Side-chain replacements in an antibody Fv against ThiS

The target is the thiamine biosynthesis protein ThiS from Campylobacter.

Target sequence: MKIKINGEFAEVSEGLSVFEYLEQNGFCLDRVAVEKDGEILSKTLWKATNLSDGKSYEIVEFVGGG

Starting antibody, numbered sequentially along each chain: VH: QVQLVQSGAEVKKPGASVKVSCKASGYISKIEQDNWMRQAPGQGLEWMGWIMVYDSDTKYADKFQGRVTFTLDTSISTAYMELSRLRSDDTAVYYCARDIAVGGETKPYWGQGTLVTVSS VL: DVVMTQSPLSLPVTLGQPASISCRSSQSLLASNGNNYLHWYLQKPGQSPQLLIYKASNRDSGVPDRFSGSGSGTDFTLKISRVEAEDVGVYYCMQALGSTSTFGQGTKLEIK

The predicted pose of the binder on its target:
């Protein structure tokens, strides 16, 4: 299925969680924040939240050290 | 225009604590991470850790674990770094730097630095 | 911990000439997403550090195109094609792959 992530469409497996997407794509979990439809998605919900069609996701990476 | 303004210079005796503030302004964002660094006179930059603004999660460099605490007062857009049991080799300029998400990408902005001098 | 090693530590350069600074990491900074989590900062005399290059090769906004970054894994380079007087200062590489960050020792660039 195609999901809009950071303004672009990405091909993802059906049933893929936010947590699994972050891991599969090499993000450090301590260095990212996630918005779902403009609202911050708590880290505690990442495993319980599947990426879904018709939703918009923003994955924001922090540079660190400044 | 984004600004980070830190509290003024401090002179402390060994064994005391210091609390440095860092107030941010000039932007609207809910996604921010505040980092703290220090630089001893004539030395390079040293990372001390970060605090995640939206959930107050922290990470401290091993060297400072147990002596440093980061806190937030989000009502006034201010982060704090407190360093306890000060030693003379804690004399340094302390910097805050905040990664701020604007337009989908983060960018670090640095405060002006705060000189902390530890002497007897 | 990840150790970052810069070379040279002191870099005198003639105005208008190129400069090159090396940064090596004790561990690979290449993530499975293809990004290298290596950043370059400049601290001009009397100023706070400022970001120049993020993720090895991307210039921060407003950074002149005479600055370029390259490298992958453990070996990274910052190049200045023509050094200008305003480029004087200390250059730091920094790793940010995992939860922590580490700065290199710094490279002091000065005009000879």
């Amino acid at each position: 299925m195609k999901i809009k992530i950071n303004g672009e469409f990405a091909e993802v497996s059906e049933g893929l969680s936010v947590f699994e997407y972050l891991e599969q794509n090499g993000f450090c979990l301590d260095r990212v924040a996630v918005e779902k439809d403009g609202e911050i998605l708590s880290k505690t919900l990442w495993k319980a939240t599947n990426l879904s069609d018709g939703k918009s996701y923003e994955i924001v990476e922090f540079v660190g050290g400044g | 225009q984004v600004q980070l303004v830190q509290s003024g210079a401090e002179v402390k005796k060994p064994g005391a604590s210091v609390k440095v503030s860092c107030k941010a302004s000039g932007y609207i964002s809910k996604i921010e991470q505040d980092n703290w660094m220090r630089q001893a006179p004539g030395q390079g930059l040293e990372w001390m850790g970060w605090i995640m603004v939206y959930d107050s999660d922290t990470k401290y460099a091993d060297k400072f674990q147990g002596r440093v605490t980061f806190t937030l007062d989000t009502s006034i857009s201010t982060a704090y770094m407190e360093l306890s049991r000060l030693r003379s080799d804690d004399t340094a300029v302390y910097y805050c730097a905040r990664d701020i998400a604007v337009g989908g990408e983060t960018k670090p902005y640095w405060g002006q630095g705060t000189l902390v001098t530890v002497s007897s | 911990d990840v150790v970052m090693t810069q070379s040279p530590l002191s870099l005198p350069v003639t105005l208008g000439q190129p400069a090159s600074i090396s940064c090596r990491s004790s561990q690979s900074l290449l993530a499975s997403n293809g990004n290298n989590y290596l950043h370059w900062y400049l601290q001009k005399p009397g100023q706070s550090p400022q970001l120049l290059i993020y993720k090895a090769s991307n210039r921060d906004s407003g950074v002149p195109d005479r600055f370029s970054g390259s490298g992958s894994g453990t070996d990274f380079t910052l190049k200045i094609s023509r050094v200008e007087a305003e480029d004087v200062g200390v250059y730091y590489c920094m790793q940010a792959l995992g939860s922590t960050s580490t700065f290199g020792q710094g490279t002091k660039l000065e005009i000879k």

Every structure and effect described here comes from a computational prediction, and none from a binding measurement.

Problem: What do light Ala96Val and Gly98Ser, both in CDR-L3, do to the starting design?

Solution: The modelled interface is about as good as before, so the parent sequence stands. Both positions keep their backbone hydrogen bonds to target Arg31, which plausibly depend little on these side chains. The valine also rests against that arginine, without a net benefit.

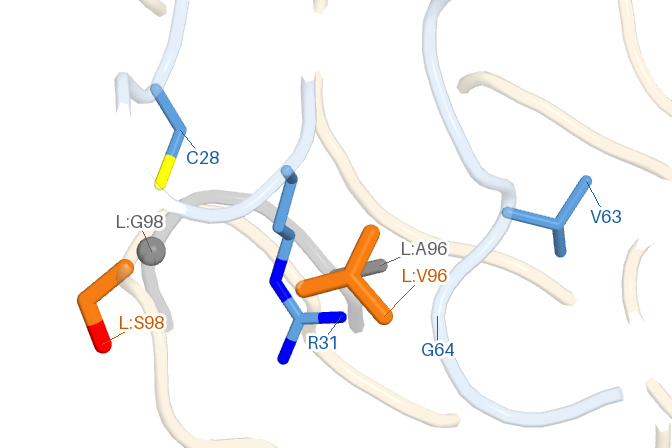
Light Ala96Val and Gly98Ser, with old side chains in gray, new ones in orange, and target Cys28, Arg31, Val63 and Gly64 in blue. Each close-up shows one of several predicted models, with close polar atoms joined by dashes; the description keeps to bonds found in a majority of the models.

Problem: How does a mutant with heavy Asp55Tyr in CDR-H2 and light Tyr37Asn in CDR-L1 fare?

Solution: The predicted effect is negative. In the parent sequence, heavy Asp55 only grazes target Lys43, while light Tyr37 lies against target Glu61 and hydrogen-bonds to it. The shorter asparagine may not reach, but the mutant cannot be placed reliably on the target, so its contacts are unknown.

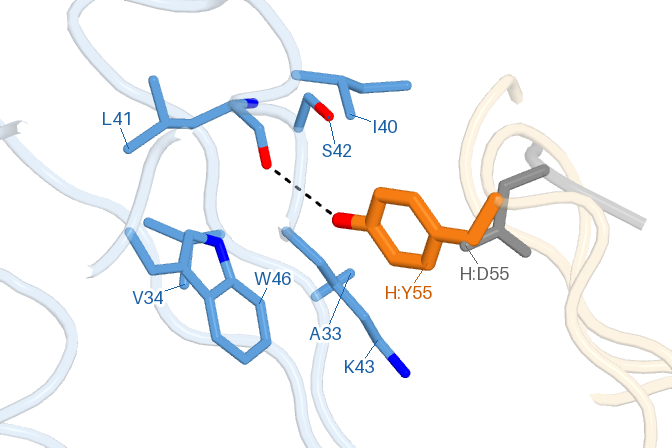
Heavy Asp55Tyr near target Ile40, Ser42, Lys43 and Trp46.

Problem: What follows from heavy Gln33Tyr in CDR-H1 together with light Ala96Glu?

Solution: The modelled interface deteriorates. Originally, heavy Gln33 touches target Phe62 and the light Ala96 backbone bonds to target Arg31. No dependable arrangement emerges for the mutant, so contacts cannot show whether added bulk or added charge is responsible.

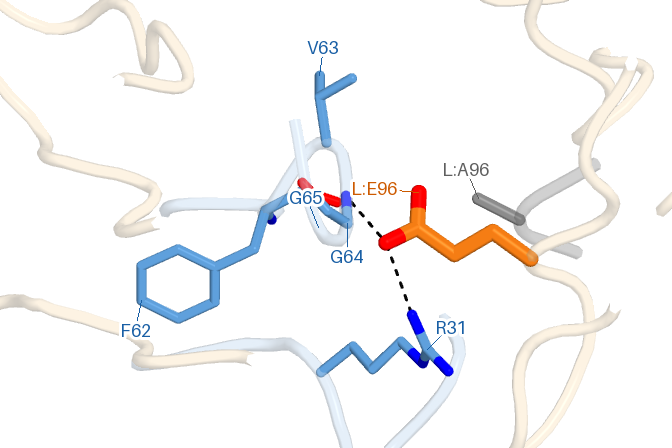
Light Ala96Glu with target Arg31 and Phe62 through Gly65.

Problem: What happens when CDR-H3 receives heavy Ala101Arg and Gly104Lys?

Solution: The modelled interface improves, and this mutant becomes the parent sequence. Heavy Ala101 hardly reaches target Val60, whereas the arginine lies against it and forms salt bridges with target Glu35 and Glu58. Heavy position 104 has no stable contact before or after. A long, positive side chain meeting an acidic patch is the likely explanation, although the replacements are not tested separately.

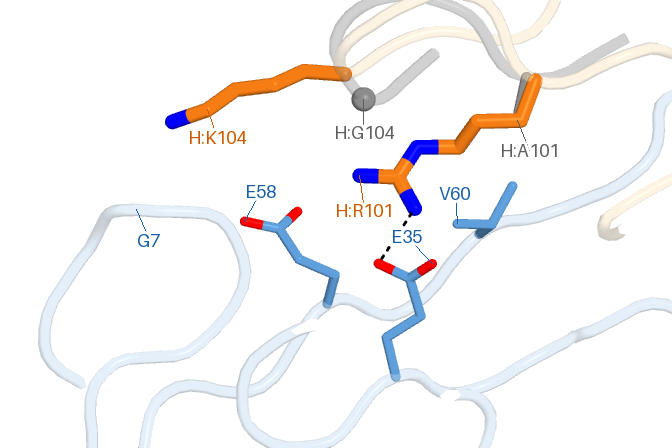
Heavy Ala101Arg and Gly104Lys with target Gly7, Glu35, Glu58 and Val60.

Problem: How does the design respond to heavy Asp55Met plus heavy Thr106Ile in CDR-H3?

Solution: The effect is predicted to be negative. Heavy position 55 stays at the fringe, near target Lys43, but loses its complementary charge. Heavy Ile106 settles against target Val60 and Phe62, where threonine made only glancing contacts. That extra packing does not explain the decline; the lost charge might.

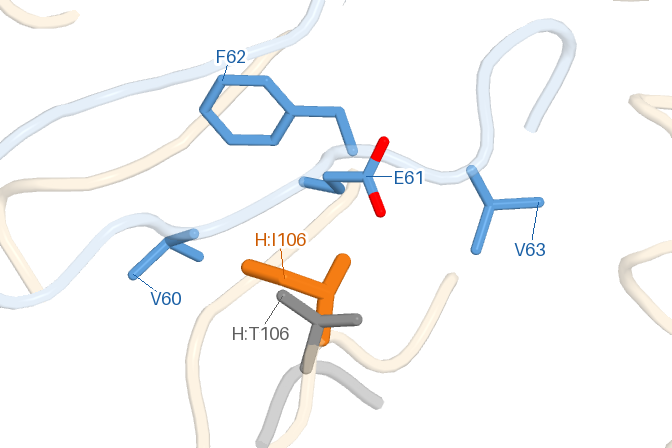
Heavy Thr106Ile beside target Val60 through Val63.

Problem: What is the effect of heavy Glu32Ile in CDR-H1 combined with heavy Arg101Ser?

Solution: This mutant's modelled interface deteriorates. Heavy position 32 merely brushes target Phe62 either way. Heavy Ser101 gives up the salt bridges to target Glu35 and Glu58 and the contact with Val60, supporting the inference that arginine's reach and charge matter. CDR-L1 also loses hydrogen bonds to target Asn25 and Gly26.

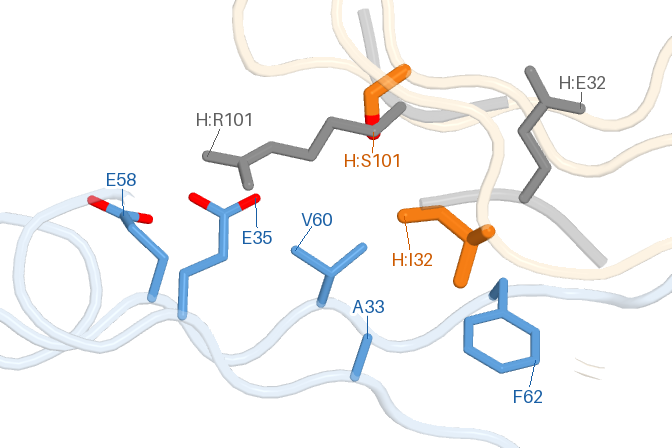
Heavy Arg101Ser and Glu32Ile with target Glu35, Glu58, Val60 and Phe62.

Problem: Where do heavy Met52Asn in CDR-H2 and heavy Pro108Leu in CDR-H3 lead?

Solution: They have a negative predicted effect. Heavy Met52 presses against target Phe62, which the shorter, polar asparagine scarcely meets. Heavy Pro108 touches the target's terminal Gly66, while leucine touches Gly64 instead. Less nonpolar cover for the ring or an altered fit around the tail could account for the result.

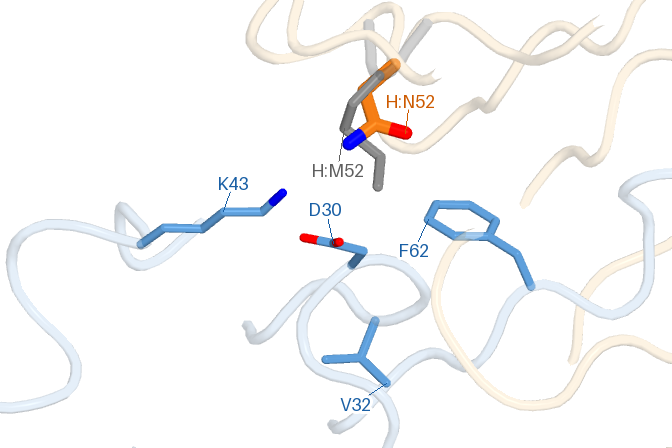
Heavy Met52Asn among target Asp30, Val32, Lys43 and Phe62.

Problem: What comes of heavy Gln33Leu and Asn35Thr, both in CDR-H1?

Solution: The predicted effect is positive, and both replacements join the parent sequence. Heavy Leu33 keeps the contact with target Phe62 but drops glutamine's hydrogen bond to the target Asp30 backbone. Heavy Thr35 lies against target Gly65 and Gly66, without asparagine's bond to Gly65. Elsewhere, heavy Lys59 gains a salt bridge to target Asp30, and heavy Lys104 a backbone bond to target Glu61. Leucine may suit the aromatic ring better, but the credit cannot be divided.

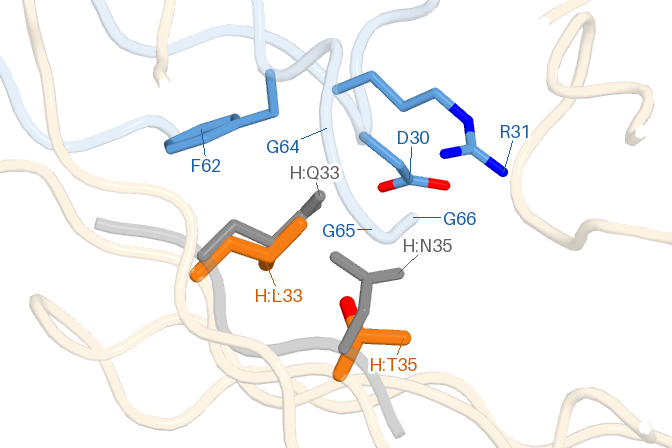
Heavy Asn35Thr and Gln33Leu with target Asp30, Phe62, Gly65 and Gly66.

Problem: How do heavy Glu32Val and light Ala96Trp perform together?

Solution: The interface deteriorates in the model. Heavy Val32 loses a faint touch on target Phe62. Light Trp96 keeps the backbone bond to target Arg31 and spreads over Arg31, Phe62, Gly64 and Gly65. However, the heavy Lys59 salt bridge disappears, as does the bond from light Tyr41 to target Gly64, suggesting that the large ring may displace useful polar contacts.

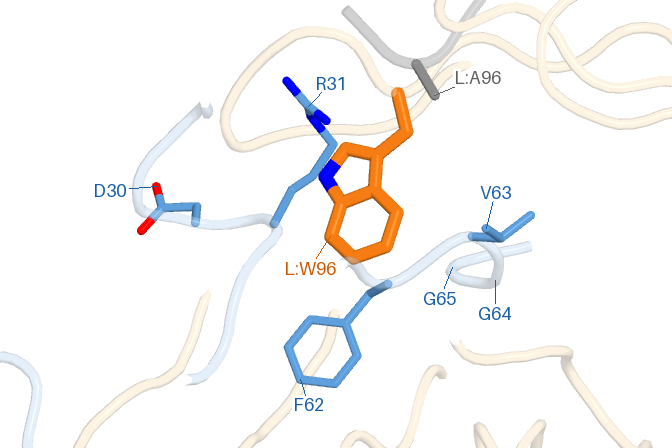
Light Ala96Trp beside target Arg31, Phe62, Gly64 and Gly65.

Problem: What do heavy Asp99Gly and Gly103Tyr do in CDR-H3?

Solution: The modelled interface deteriorates sharply. Heavy Asp99 hydrogen-bonds to the backbone of target Gly64 and Gly65, whereas glycine only skims Gly66. Heavy Tyr103 finds new contacts with target Asn6 and Glu58, where glycine just grazed Val60. A glycine tail offers only backbone to hold, so removing the carboxylate that holds it is the likelier cause.

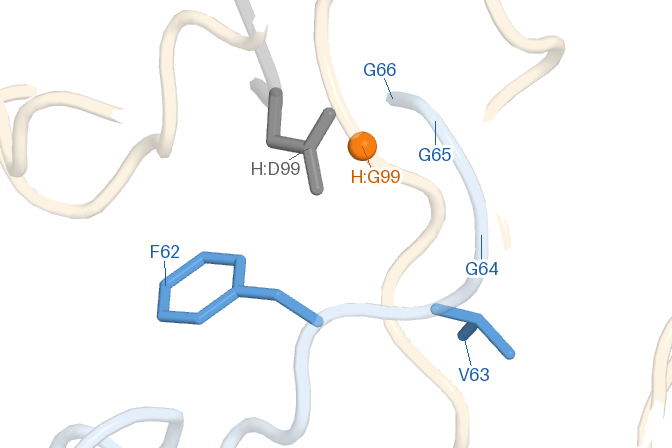
Heavy Asp99Gly along target Phe62 through Gly66.

Problem: What if heavy Thr35Asn and Lys104Gly restore the starting residues at those positions?

Solution: The predicted effect is negative. Heavy Asn35 touches target Gly65 and Gly66 much as threonine does. Heavy Gly104, however, loses the contact with target Asn6 and the backbone bond to Glu61, perhaps because glycine loosens the loop. The heavy Lys59 salt bridge also goes, and either replacement could contribute.

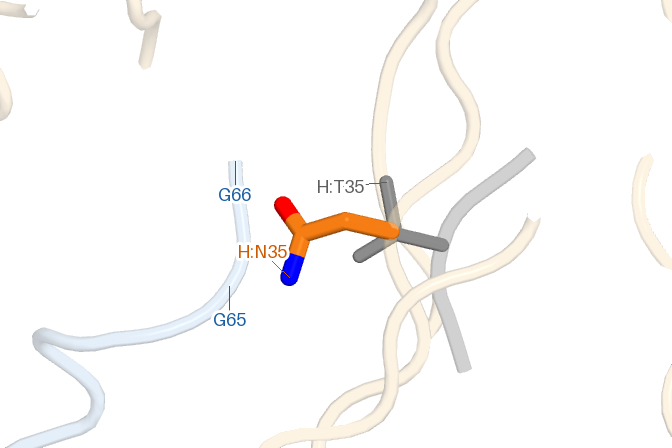
Heavy Thr35Asn next to target Gly65 and Gly66.

Problem: How does heavy Thr35Gly fare alongside light Ser99Lys in CDR-L3?

Solution: The predicted effect is roughly neutral, and the parent sequence is retained. Heavy Gly35 has little contact with the tail, but heavy Leu33 and Trp50 now meet target Gly66, possibly compensating. Light Lys99 still touches target Asp30, losing serine's hydrogen bond and forming no salt bridge despite the opposite charges.

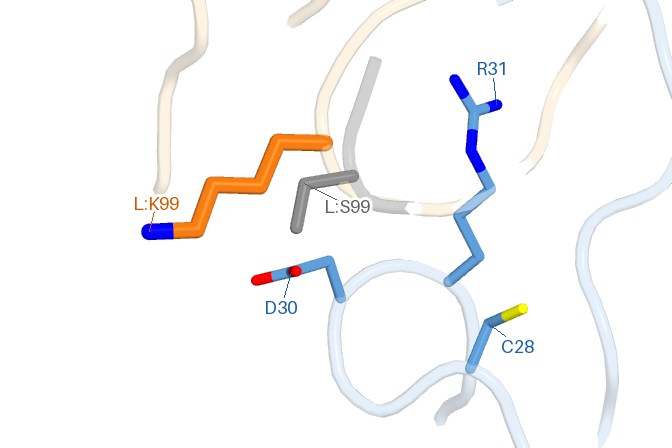
Light Ser99Lys near target Cys28, Asp30 and Arg31.

Problem: What results from heavy Tyr54Arg and Lys59Tyr in CDR-H2?

Solution: With this pair, the modelled interface deteriorates. Heavy position 54 rests on target Ile40 as either residue. Heavy Tyr59 hardly reaches target Asp30 and cannot replace lysine's salt bridge. That loss may contribute, though the preceding mutant loses the same bridge at no evident cost.

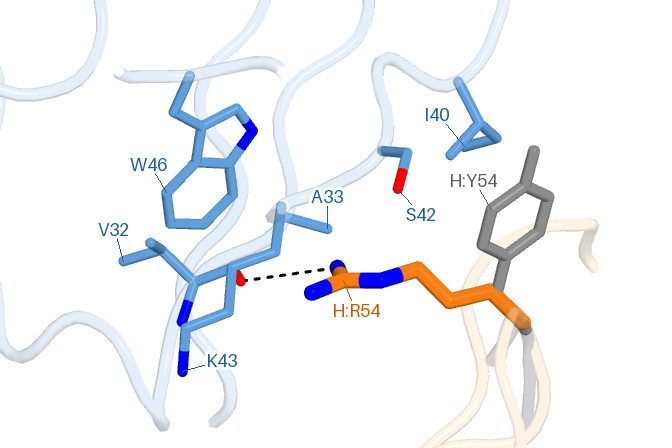
Heavy Tyr54Arg with target Ala33, Ile40, Lys43 and Trp46.

Problem: How do heavy Asp99Glu and Lys104Thr affect the design?

Solution: The modelled interface improves, and both replacements are carried forward. Heavy Glu99 keeps the carboxylate on a longer arm, bonding to the backbone of target Val63 and Gly64 instead of Gly64 and Gly65, and touching Phe62, Val63 and Gly66. Heavy Thr104 stays against target Asn6 but loses the backbone bond to Glu61. Meanwhile, heavy Thr35 gains a bond to target Gly64, and heavy Arg101 loses its bridge to target Glu58. A closer fit around the tail plausibly outweighs the losses.

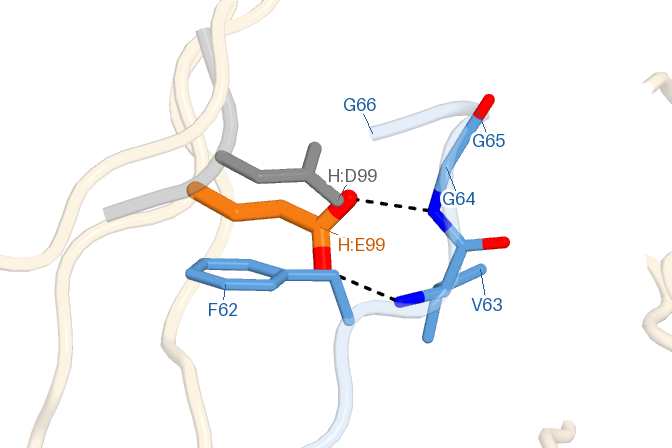
Heavy Asp99Glu along target Phe62 through Gly66.

Problem: What happens with heavy Glu32Met and, in CDR-L3, light Ser101Asp?

Solution: Their predicted effect is negative. Heavy position 32 remains marginal beside target Phe62. Light Asp101 turns serine's hydrogen bond with target Arg31 into a salt bridge and bonds to the target Gly65 backbone. Yet heavy Thr35 and Met37 lose packing against target Gly64 and Gly65, respectively, so the new pairing may come at the expense of the tail's fit.

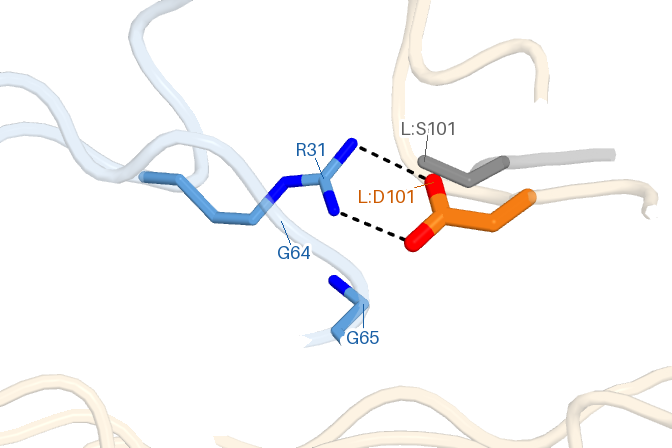
Light Ser101Asp with target Arg31, Gly64 and Gly65.

The best design overall carries heavy Gln33Leu, Asn35Thr, Asp99Glu, Ala101Arg and Gly104Thr, with the light chain unchanged. Its modelled interface improves greatly on the starting one and is predicted with moderate confidence.

Final sequence: VH: QVQLVQSGAEVKKPGASVKVSCKASGYISKIELDTWMRQAPGQGLEWMGWIMVYDSDTKYADKFQGRVTFTLDTSISTAYMELSRLRSDDTAVYYCAREIRVGTETKPYWGQGTLVTVSS VL: DVVMTQSPLSLPVTLGQPASISCRSSQSLLASNGNNYLHWYLQKPGQSPQLLIYKASNRDSGVPDRFSGSGSGTDFTLKISRVEAEDVGVYYCMQALGSTSTFGQGTKLEIK

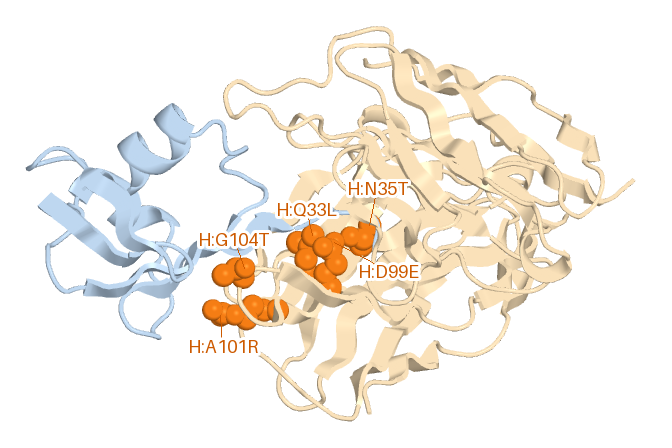
The whole final complex, with the target in pale blue, the antibody in pale orange and side chains that differ from the start as orange spheres.

The predictions favor a binder that holds the target's C-terminal tail by its backbone. That means a carboxylate at heavy 99, glutamate in the best design, supported by heavy Thr35, heavy Pro108 and light Tyr41. They also favor nonpolar side chains around target Phe62, as with heavy Ile31, Leu33 and Met52. Around this core, the preferred design pairs heavy Arg101 with target Glu35, heavy Lys59 with target Asp30, heavy Asp55 with target Lys43, and light Tyr37 and Lys55 with target Glu61, while small CDR-L3 residues hydrogen-bond to target Arg31.

Because the replacements come in pairs, the warnings are tentative. The predictions disfavor glycine at heavy 99 or 104, short side chains at heavy 101, and tryptophan or glutamate at light 96. They also argue against adding packing or a salt bridge at the price of the existing hold on the tail.